Designing a nanobody against a Bdellovibrio DUF1871 protein

A histidine, whose ring can both stack and hydrogen-bond, sits in a loop of the target, a DUF1871 domain-containing protein from Bdellovibrio. Nearby lie a methionine, a glycine and several valines.

The target sequence is MSDQTGYKEVLENLRRYLQHWDPVGVIPNLIKDGHAPSEYDSYAGPLYTLLASGASEEKVEEHLKQCLKYMGLHYVEKRDRAMAKSLHTYFKNSGF

The starting nanobody is EVQLVESGGGLVQAGGSLRLSCVASGITISDYAFAWYRQPPGNERDWVATISIKKTYYADSVKGRFTVSRDNAKNTLYLQMNSLEPEDTATYYCWDRYNDIWGQGTLVTVSS

The predicted pose of the binder on its target:
Amino acid sequence: MSDQTGYKEVLENLRRYLQHWDPVGVIPNLIKDGHAPSEYDSYAGPLYTLLASGASEEKVEEHLKQCLKYMGLHYVEKRDRAMAKSLHTYFKNSGF
Amino acid sequence: EVQLVESGGGLVQAGGSLRLSCVASGITISDYAFAWYRQPPGNERDWVATISIKKTYYADSVKGRFTVSRDNAKNTLYLQMNSLEPEDTATYYCWDRYNDIWGQGTLVTVSS
């Protein structure tokens, strides 16, 4: 188990993945206007908890589908399945 | 095939209002996020607004003056533009983020 520094690094990287994912499509524009790219920050903790529980790639995909539903958006298999795979691979390789 | 057709542009005096429409076909607008962009003459496209099912987002330059909405029965997006300024002069486009489809645009000219 890595220390609290390792946890903070993983959580920050999950925030970056979520910002890149940006299913609403607003992060670059908010940054251009001088706003913090915090739109998806509240999703990072639950995602960490899921990944730390040993969730399969399929469970991560189901979780993203629920996040999209909560945002009021449609699941896009090609984009969102790829994000689920990226998150799962990242966490598996992170040593947690 | 997804298609987006903008309309409602025209010439208006500063301080005036216009409502732009974007009629969608081949996609159900209630299921996706859409955006309005504008391209001033001789400049790059600038973001104006984004509408998802639950939330709307606006560029700071239009916040309080522009309102984006949708009419699911007509499969149509709207951009209500109030208190127009000469700097709002541009060709306005609607954009389907998921399919990367743009409309052909509608020209808005705001005279001083």

Every structure and outcome here is a computed view of the interface, with nothing measured in a lab. Numbering is sequential along each chain, with no antibody scheme, and residues are the binder's unless assigned to the target. Each candidate is compared with the parent sequence, the best design so far.

True or false: Asp31Ser + Lys55Arg + Arg97Tyr would favor binding. False; predicted binding weakens. In the parent, CDR1's Asp31 touches target His74, CDR2's Lys55 forms a salt bridge with target Glu39, and CDR3's Arg97 hydrogen-bonds to the backbone of target Asp22. The candidate has no reliable placement, so the responsible edit is unclear.

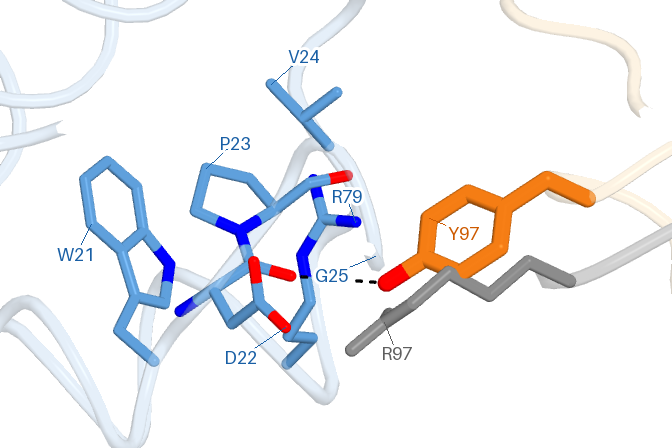
Arg97Tyr near target Asp22 and Arg79, with the old side chain gray, the new one orange and target residues blue. These views use one predicted model apiece and draw its polar contacts as dashes; the text follows the consensus of the predictions, so the two can differ.

Would we regret ordering Ile53Leu + Arg97Tyr? No, predicted binding improves, and this becomes the parent sequence. Tyr97 keeps the bond to target Asp22 and contact with target Gly25, and adds target Val24. It also removes a positive charge beside target Arg79, plausibly easing repulsion. Leu53 meets target Gly72 as isoleucine did, while Lys54 loses a hydrogen bond to target Tyr70's backbone. Neither edit earns sole credit.

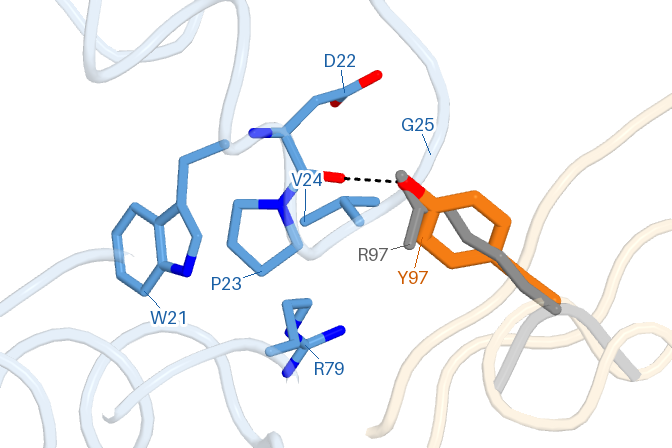
Arg97Tyr beside target Asp22, Val24, Gly25 and Arg79.

What is the verdict on Asp31Asn + Leu53Ile + Lys54Val? Strongly detrimental to predicted binding, with no dependable pose. Asp31 shared a backbone hydrogen bond with target His74, and Leu53 and Lys54 lay against the target's Met71–Gly72 stretch. Isoleucine and valine branch close to the backbone and may fit awkwardly there, although the starting design accommodated Ile53.

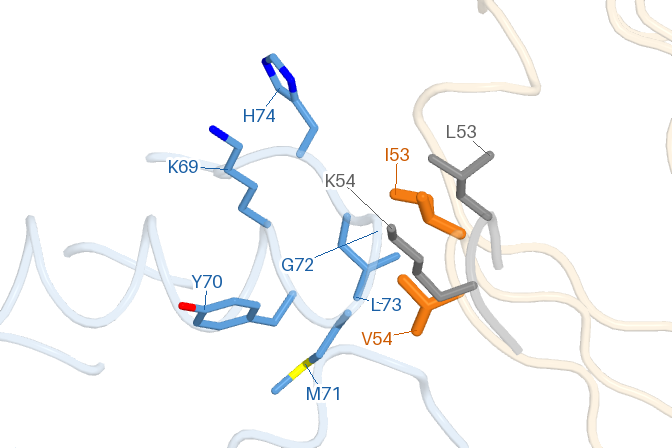
Lys54Val + Leu53Ile laid onto the parent's pose, near target Met71 and Gly72.

Does Asp31Lys + Leu53Ile + Lys55Arg cost us anything? Yes, predicted binding falls sharply, and the placement becomes uncertain. The charge beside target His74 is reversed, and the salt-bridge partner of target Glu39 grows bulkier. Arginine could in principle keep that bridge, so the contacts single out no cause.

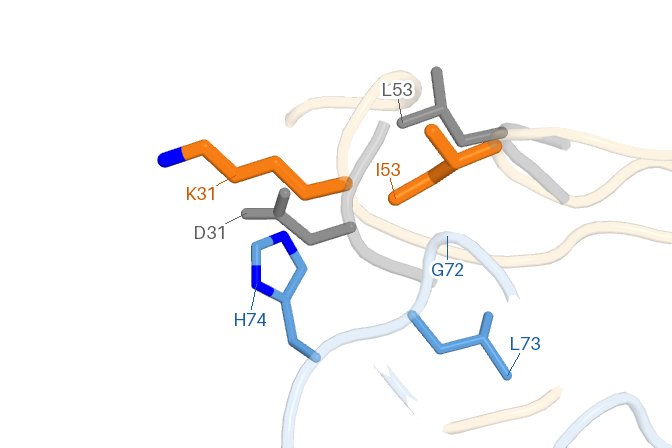
Asp31Lys + Leu53Ile near target Gly72, Leu73 and His74.

True or false: Lys54Gly + Tyr97Trp would favor binding. False; predicted binding is far worse, with no trustworthy pose. Glycine removes the side chain that lay along target Met71 and Gly72 and may loosen CDR2. Tryptophan may be too large for tyrosine's place beside target Val24 and Gly25.

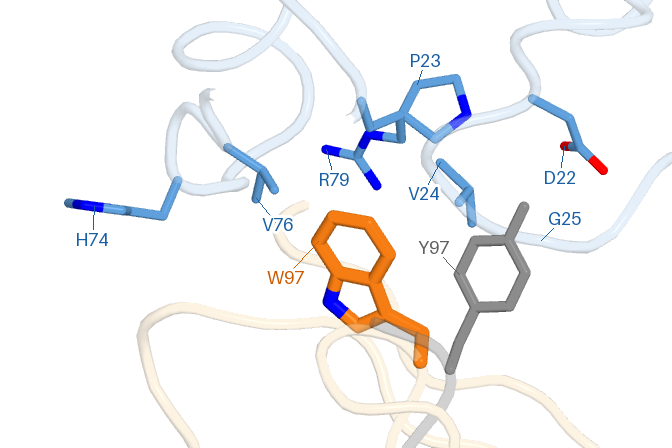
Tyr97Trp laid onto the parent's pose, near target Asp22, Val24 and Gly25.

Would we regret ordering Ala33Tyr + Thr50Val + Lys54Gln? Probably; predicted binding drops steeply, and the nanobody finds no settled position. Ala33 touched target Val24, Thr50 target Val26, and Lys54 target Met71 and Gly72. Swapping alanine's methyl for a ring could crowd the interface, though that edit is not isolated.

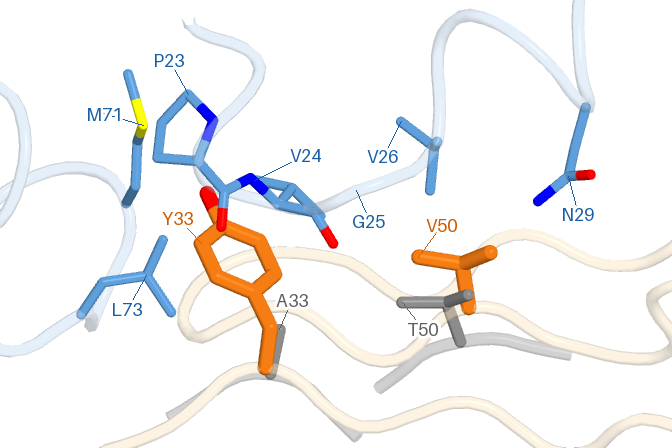
Ala33Tyr + Thr50Val laid onto the parent's pose, near target Val24 and Val26.

What is the verdict on Asp31His + Tyr32Trp + Ala33Leu? Very damaging to predicted binding. All three CDR1 side chains grow, where Asp31 and Tyr32 met target His74 and Ala33 met target Val24. Crowding is a reasonable inference, but no firm pose confirms it.

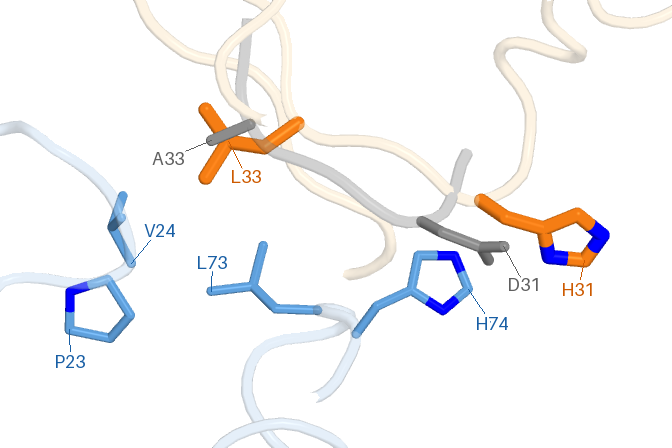
Asp31His + Ala33Leu near target Val24 and His74.

Does Ala33Val + Lys54Gln + Tyr57Arg cost us anything? Yes, a great deal of predicted binding, along with any reliable placement. Tyr57 covered target Val24 and Val26 and hydrogen-bonded to target Glu39. Arginine might pair with the glutamate but would suit the valines poorly. This candidate also repeats Lys54Gln and again enlarges Ala33, so either could contribute.

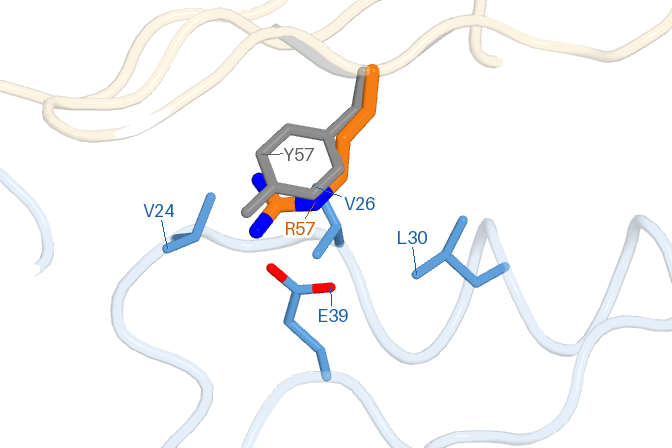
Tyr57Arg laid onto the parent's pose, near target Val24, Val26 and Glu39.

True or false: Thr50Ile + Ser52Thr + Lys55Phe would favor binding. True, by prediction, and these CDR2 edits enter the parent sequence. Thr52 keeps serine's hydrogen bond to target Met71's backbone and adds contact with target Gly72 and Leu73. Phe55 trades the salt bridge to target Glu39 for contact with target Met71, while Ile50 leaves target Val26 and only grazes target Val24 and Leu73.

The nanobody shifts, bringing framework Trp47 against target Gly25 and Val26 and breaking Tyr37's hydrogen bond to target Asn29. Added nonpolar contact seems to outweigh the lost polar links, though the credit is shared.

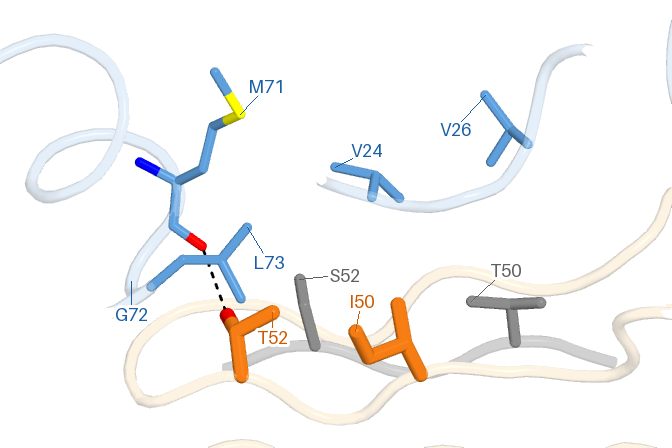
Ser52Thr + Thr50Ile near target Val24, Met71, Gly72 and Leu73.

Would we regret ordering Ala59Ser + Asn99Ser? Probably; predicted binding is much weaker and the pose uncertain. Ala59 only brushed target Asn29, and Asn99 had no lasting contact with the target. The contacts do not explain so large a loss.

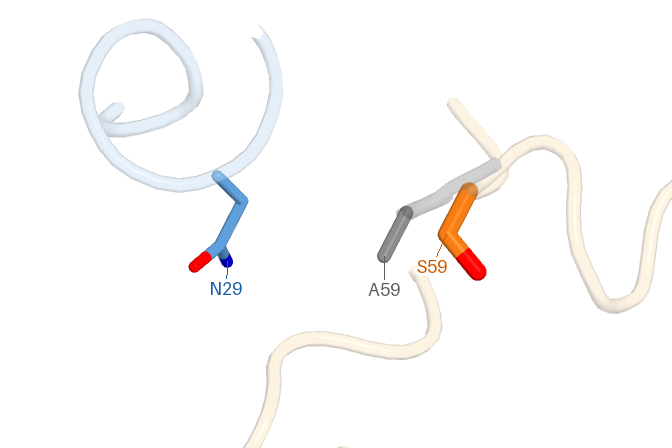
Ala59Ser beside target Asn29.

What is the verdict on Tyr32Trp + Tyr97Lys + Tyr98Val? Heavily detrimental to predicted binding, with no convincing placement. Tyr32 and Tyr98 both touched target His74. In the shifted parent, Tyr97 met target Leu73 and Val76 and hydrogen-bonded to target Arg79. Lysine brings back a positive charge that may repel that arginine, while valine removes a ring from beside the histidine.

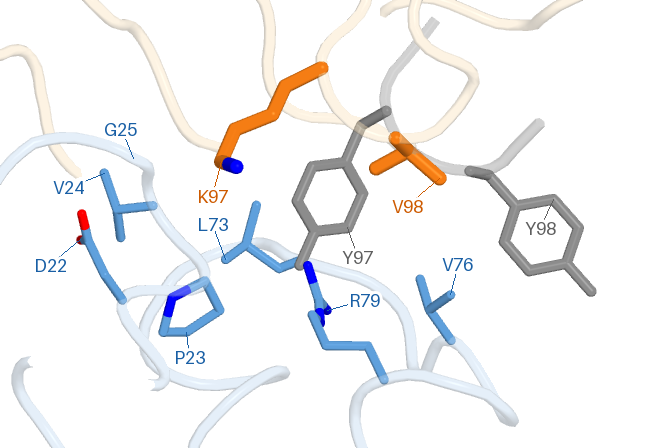
Tyr97Lys + Tyr98Val near target Leu73, Val76 and Arg79.

Does Ala59Asn + Tyr97Thr cost us anything? Yes, predicted binding declines severely, and no clear pose emerges. Threonine keeps a hydroxyl but probably lacks tyrosine's reach toward target Leu73, Val76 and Arg79. Position 59, near target Asn29, again gains a polar group and may share the blame.

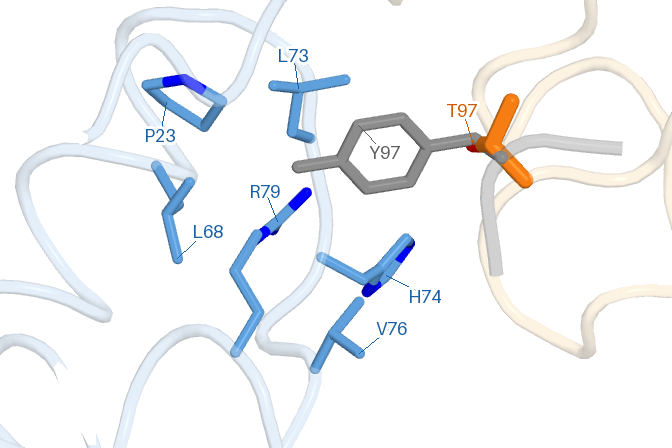
Tyr97Thr near target Leu73, Val76 and Arg79.

True or false: Leu53Ile + Phe55Arg would favor binding. False; it is predicted to bind far less well, without a dependable pose. Leu53 shared a backbone hydrogen bond with target Gly72, which a differently branched side chain might disturb. Arginine replaces the ring against target Met71 with a charge, probably a poorer partner for methionine.

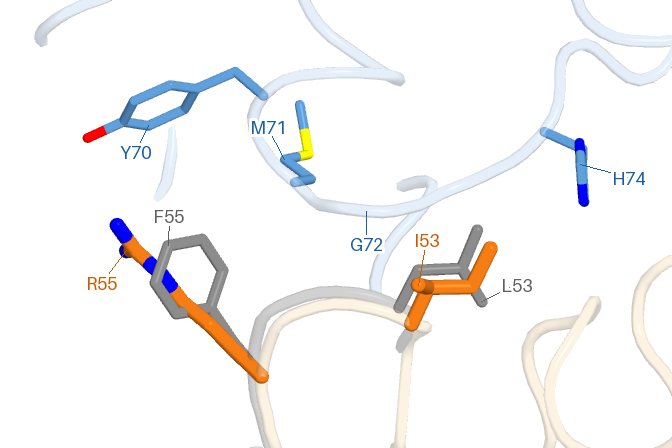
Leu53Ile + Phe55Arg laid onto the parent's pose, near target Met71 and Gly72.

Would we regret ordering Ile50Phe + Leu53Trp? Probably; predicted binding suffers badly, and the placement is unreliable. Ile50 lightly met target Val24 and Leu73, and Leu53 hugged target Gly72. Two large rings may keep CDR2 from approaching closely enough for its hydrogen bonds to the target backbone.

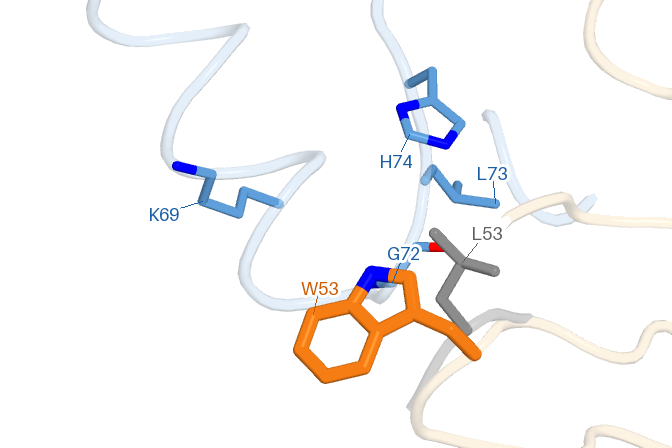
Leu53Trp near target Lys69, Gly72 and His74.

What is the verdict on Tyr32His + Lys54Ile + Tyr57Met? Roughly neutral for predicted binding, so the parent sequence stays. His32 loses tyrosine's steady contact with target His74, Ile54 still touches target Gly72, and Met57 meets target Val26 and Glu39 instead of Val24. Ile50 gains contact with target Val24, and Tyr97 with target Pro23. Gains and losses may cancel, and lysine appears dispensable at 54.

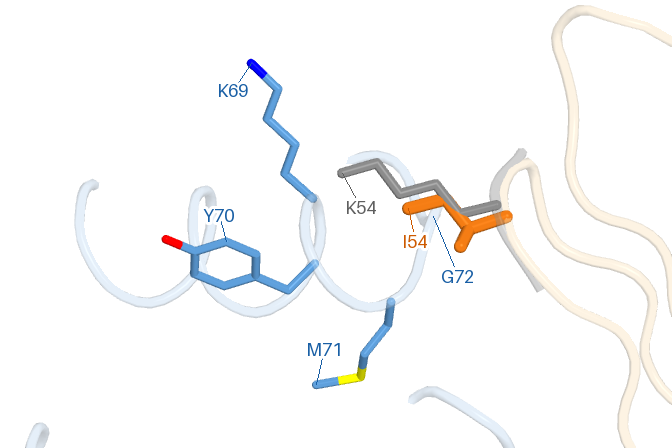
Lys54Ile near target Met71 and Gly72.

Does Ile29Val + Thr56Ile + Asn99Ser cost us anything? No, predicted binding improves, giving a new parent sequence. None of these positions steadily touches the target before or after, so the effect is presumably indirect, perhaps through loop shape. Trp47 gains hydrogen bonds to target Asn29 and target Gly25's backbone, and Ile50 settles against target Val24, while Tyr97 loses target Val76 and its bond to target Arg79. Ser99 is evidently tolerated here, casting suspicion on Ala59Ser in the earlier pairing.

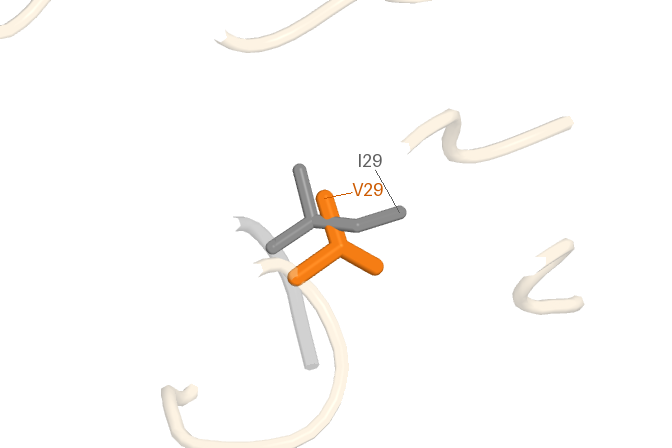
Ile29Val, with no target residue close enough to draw.

True or false: Tyr32His + Ile50Leu would favor binding. False; predicted binding is far weaker. His32 again lets go of target His74, while Leu50 still touches target Val24. Trp47's hydrogen bonds rearrange, and Lys54 loses target Met71. Since Tyr32His appeared in a neutral candidate, leucine's shape may be the problem, or the histidine may be uncompensated here.

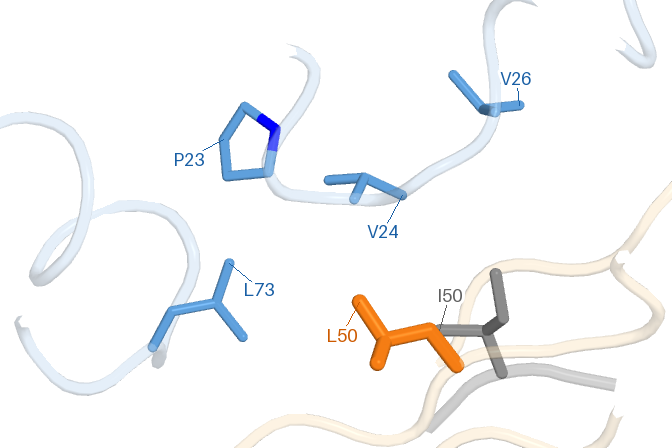
Ile50Leu near target Val24, Val26 and Leu73.

The best design overall carries Ile29Val + Thr50Ile + Ser52Thr + Ile53Leu + Lys55Phe + Thr56Ile + Arg97Tyr + Asn99Ser. Its interface is confidently modelled, and its predicted binding is far better than the starting design's.

Its sequence is EVQLVESGGGLVQAGGSLRLSCVASGITVSDYAFAWYRQPPGNERDWVAIITLKFIYYADSVKGRFTVSRDNAKNTLYLQMNSLEPEDTATYYCWDYYSDIWGQGTLVTVSS

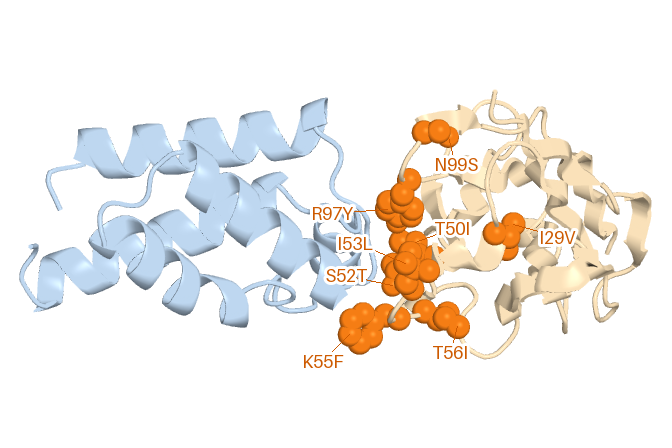
The final complex, with the target pale blue, the binder pale orange and side chains that differ from the start as orange spheres.

The predictions favor a binder that covers two stretches of this target. Along target Met71 to His74, they favor Thr52 and Leu53 hydrogen-bonding to the backbone, Phe55 against the methionine, and Asp31, Tyr32 and Tyr98 around the histidine. Along target Val24 to Asn29, they favor nonpolar and aromatic side chains: Trp47, Ile50, Tyr57 and an uncharged Tyr97. At the rim, Asp46 pairs with target Lys32, and Asp60 hydrogen-bonds to target His35. Positions 54 and 57 allow some nonpolar variation, and the salt bridge to target Glu39 is expendable.

With the caution that every edit was tried in company, the predictions argue against extra bulk in CDR1, large rings at 50 and 53, arginine at 55, polar groups at 59 and replacing Tyr97.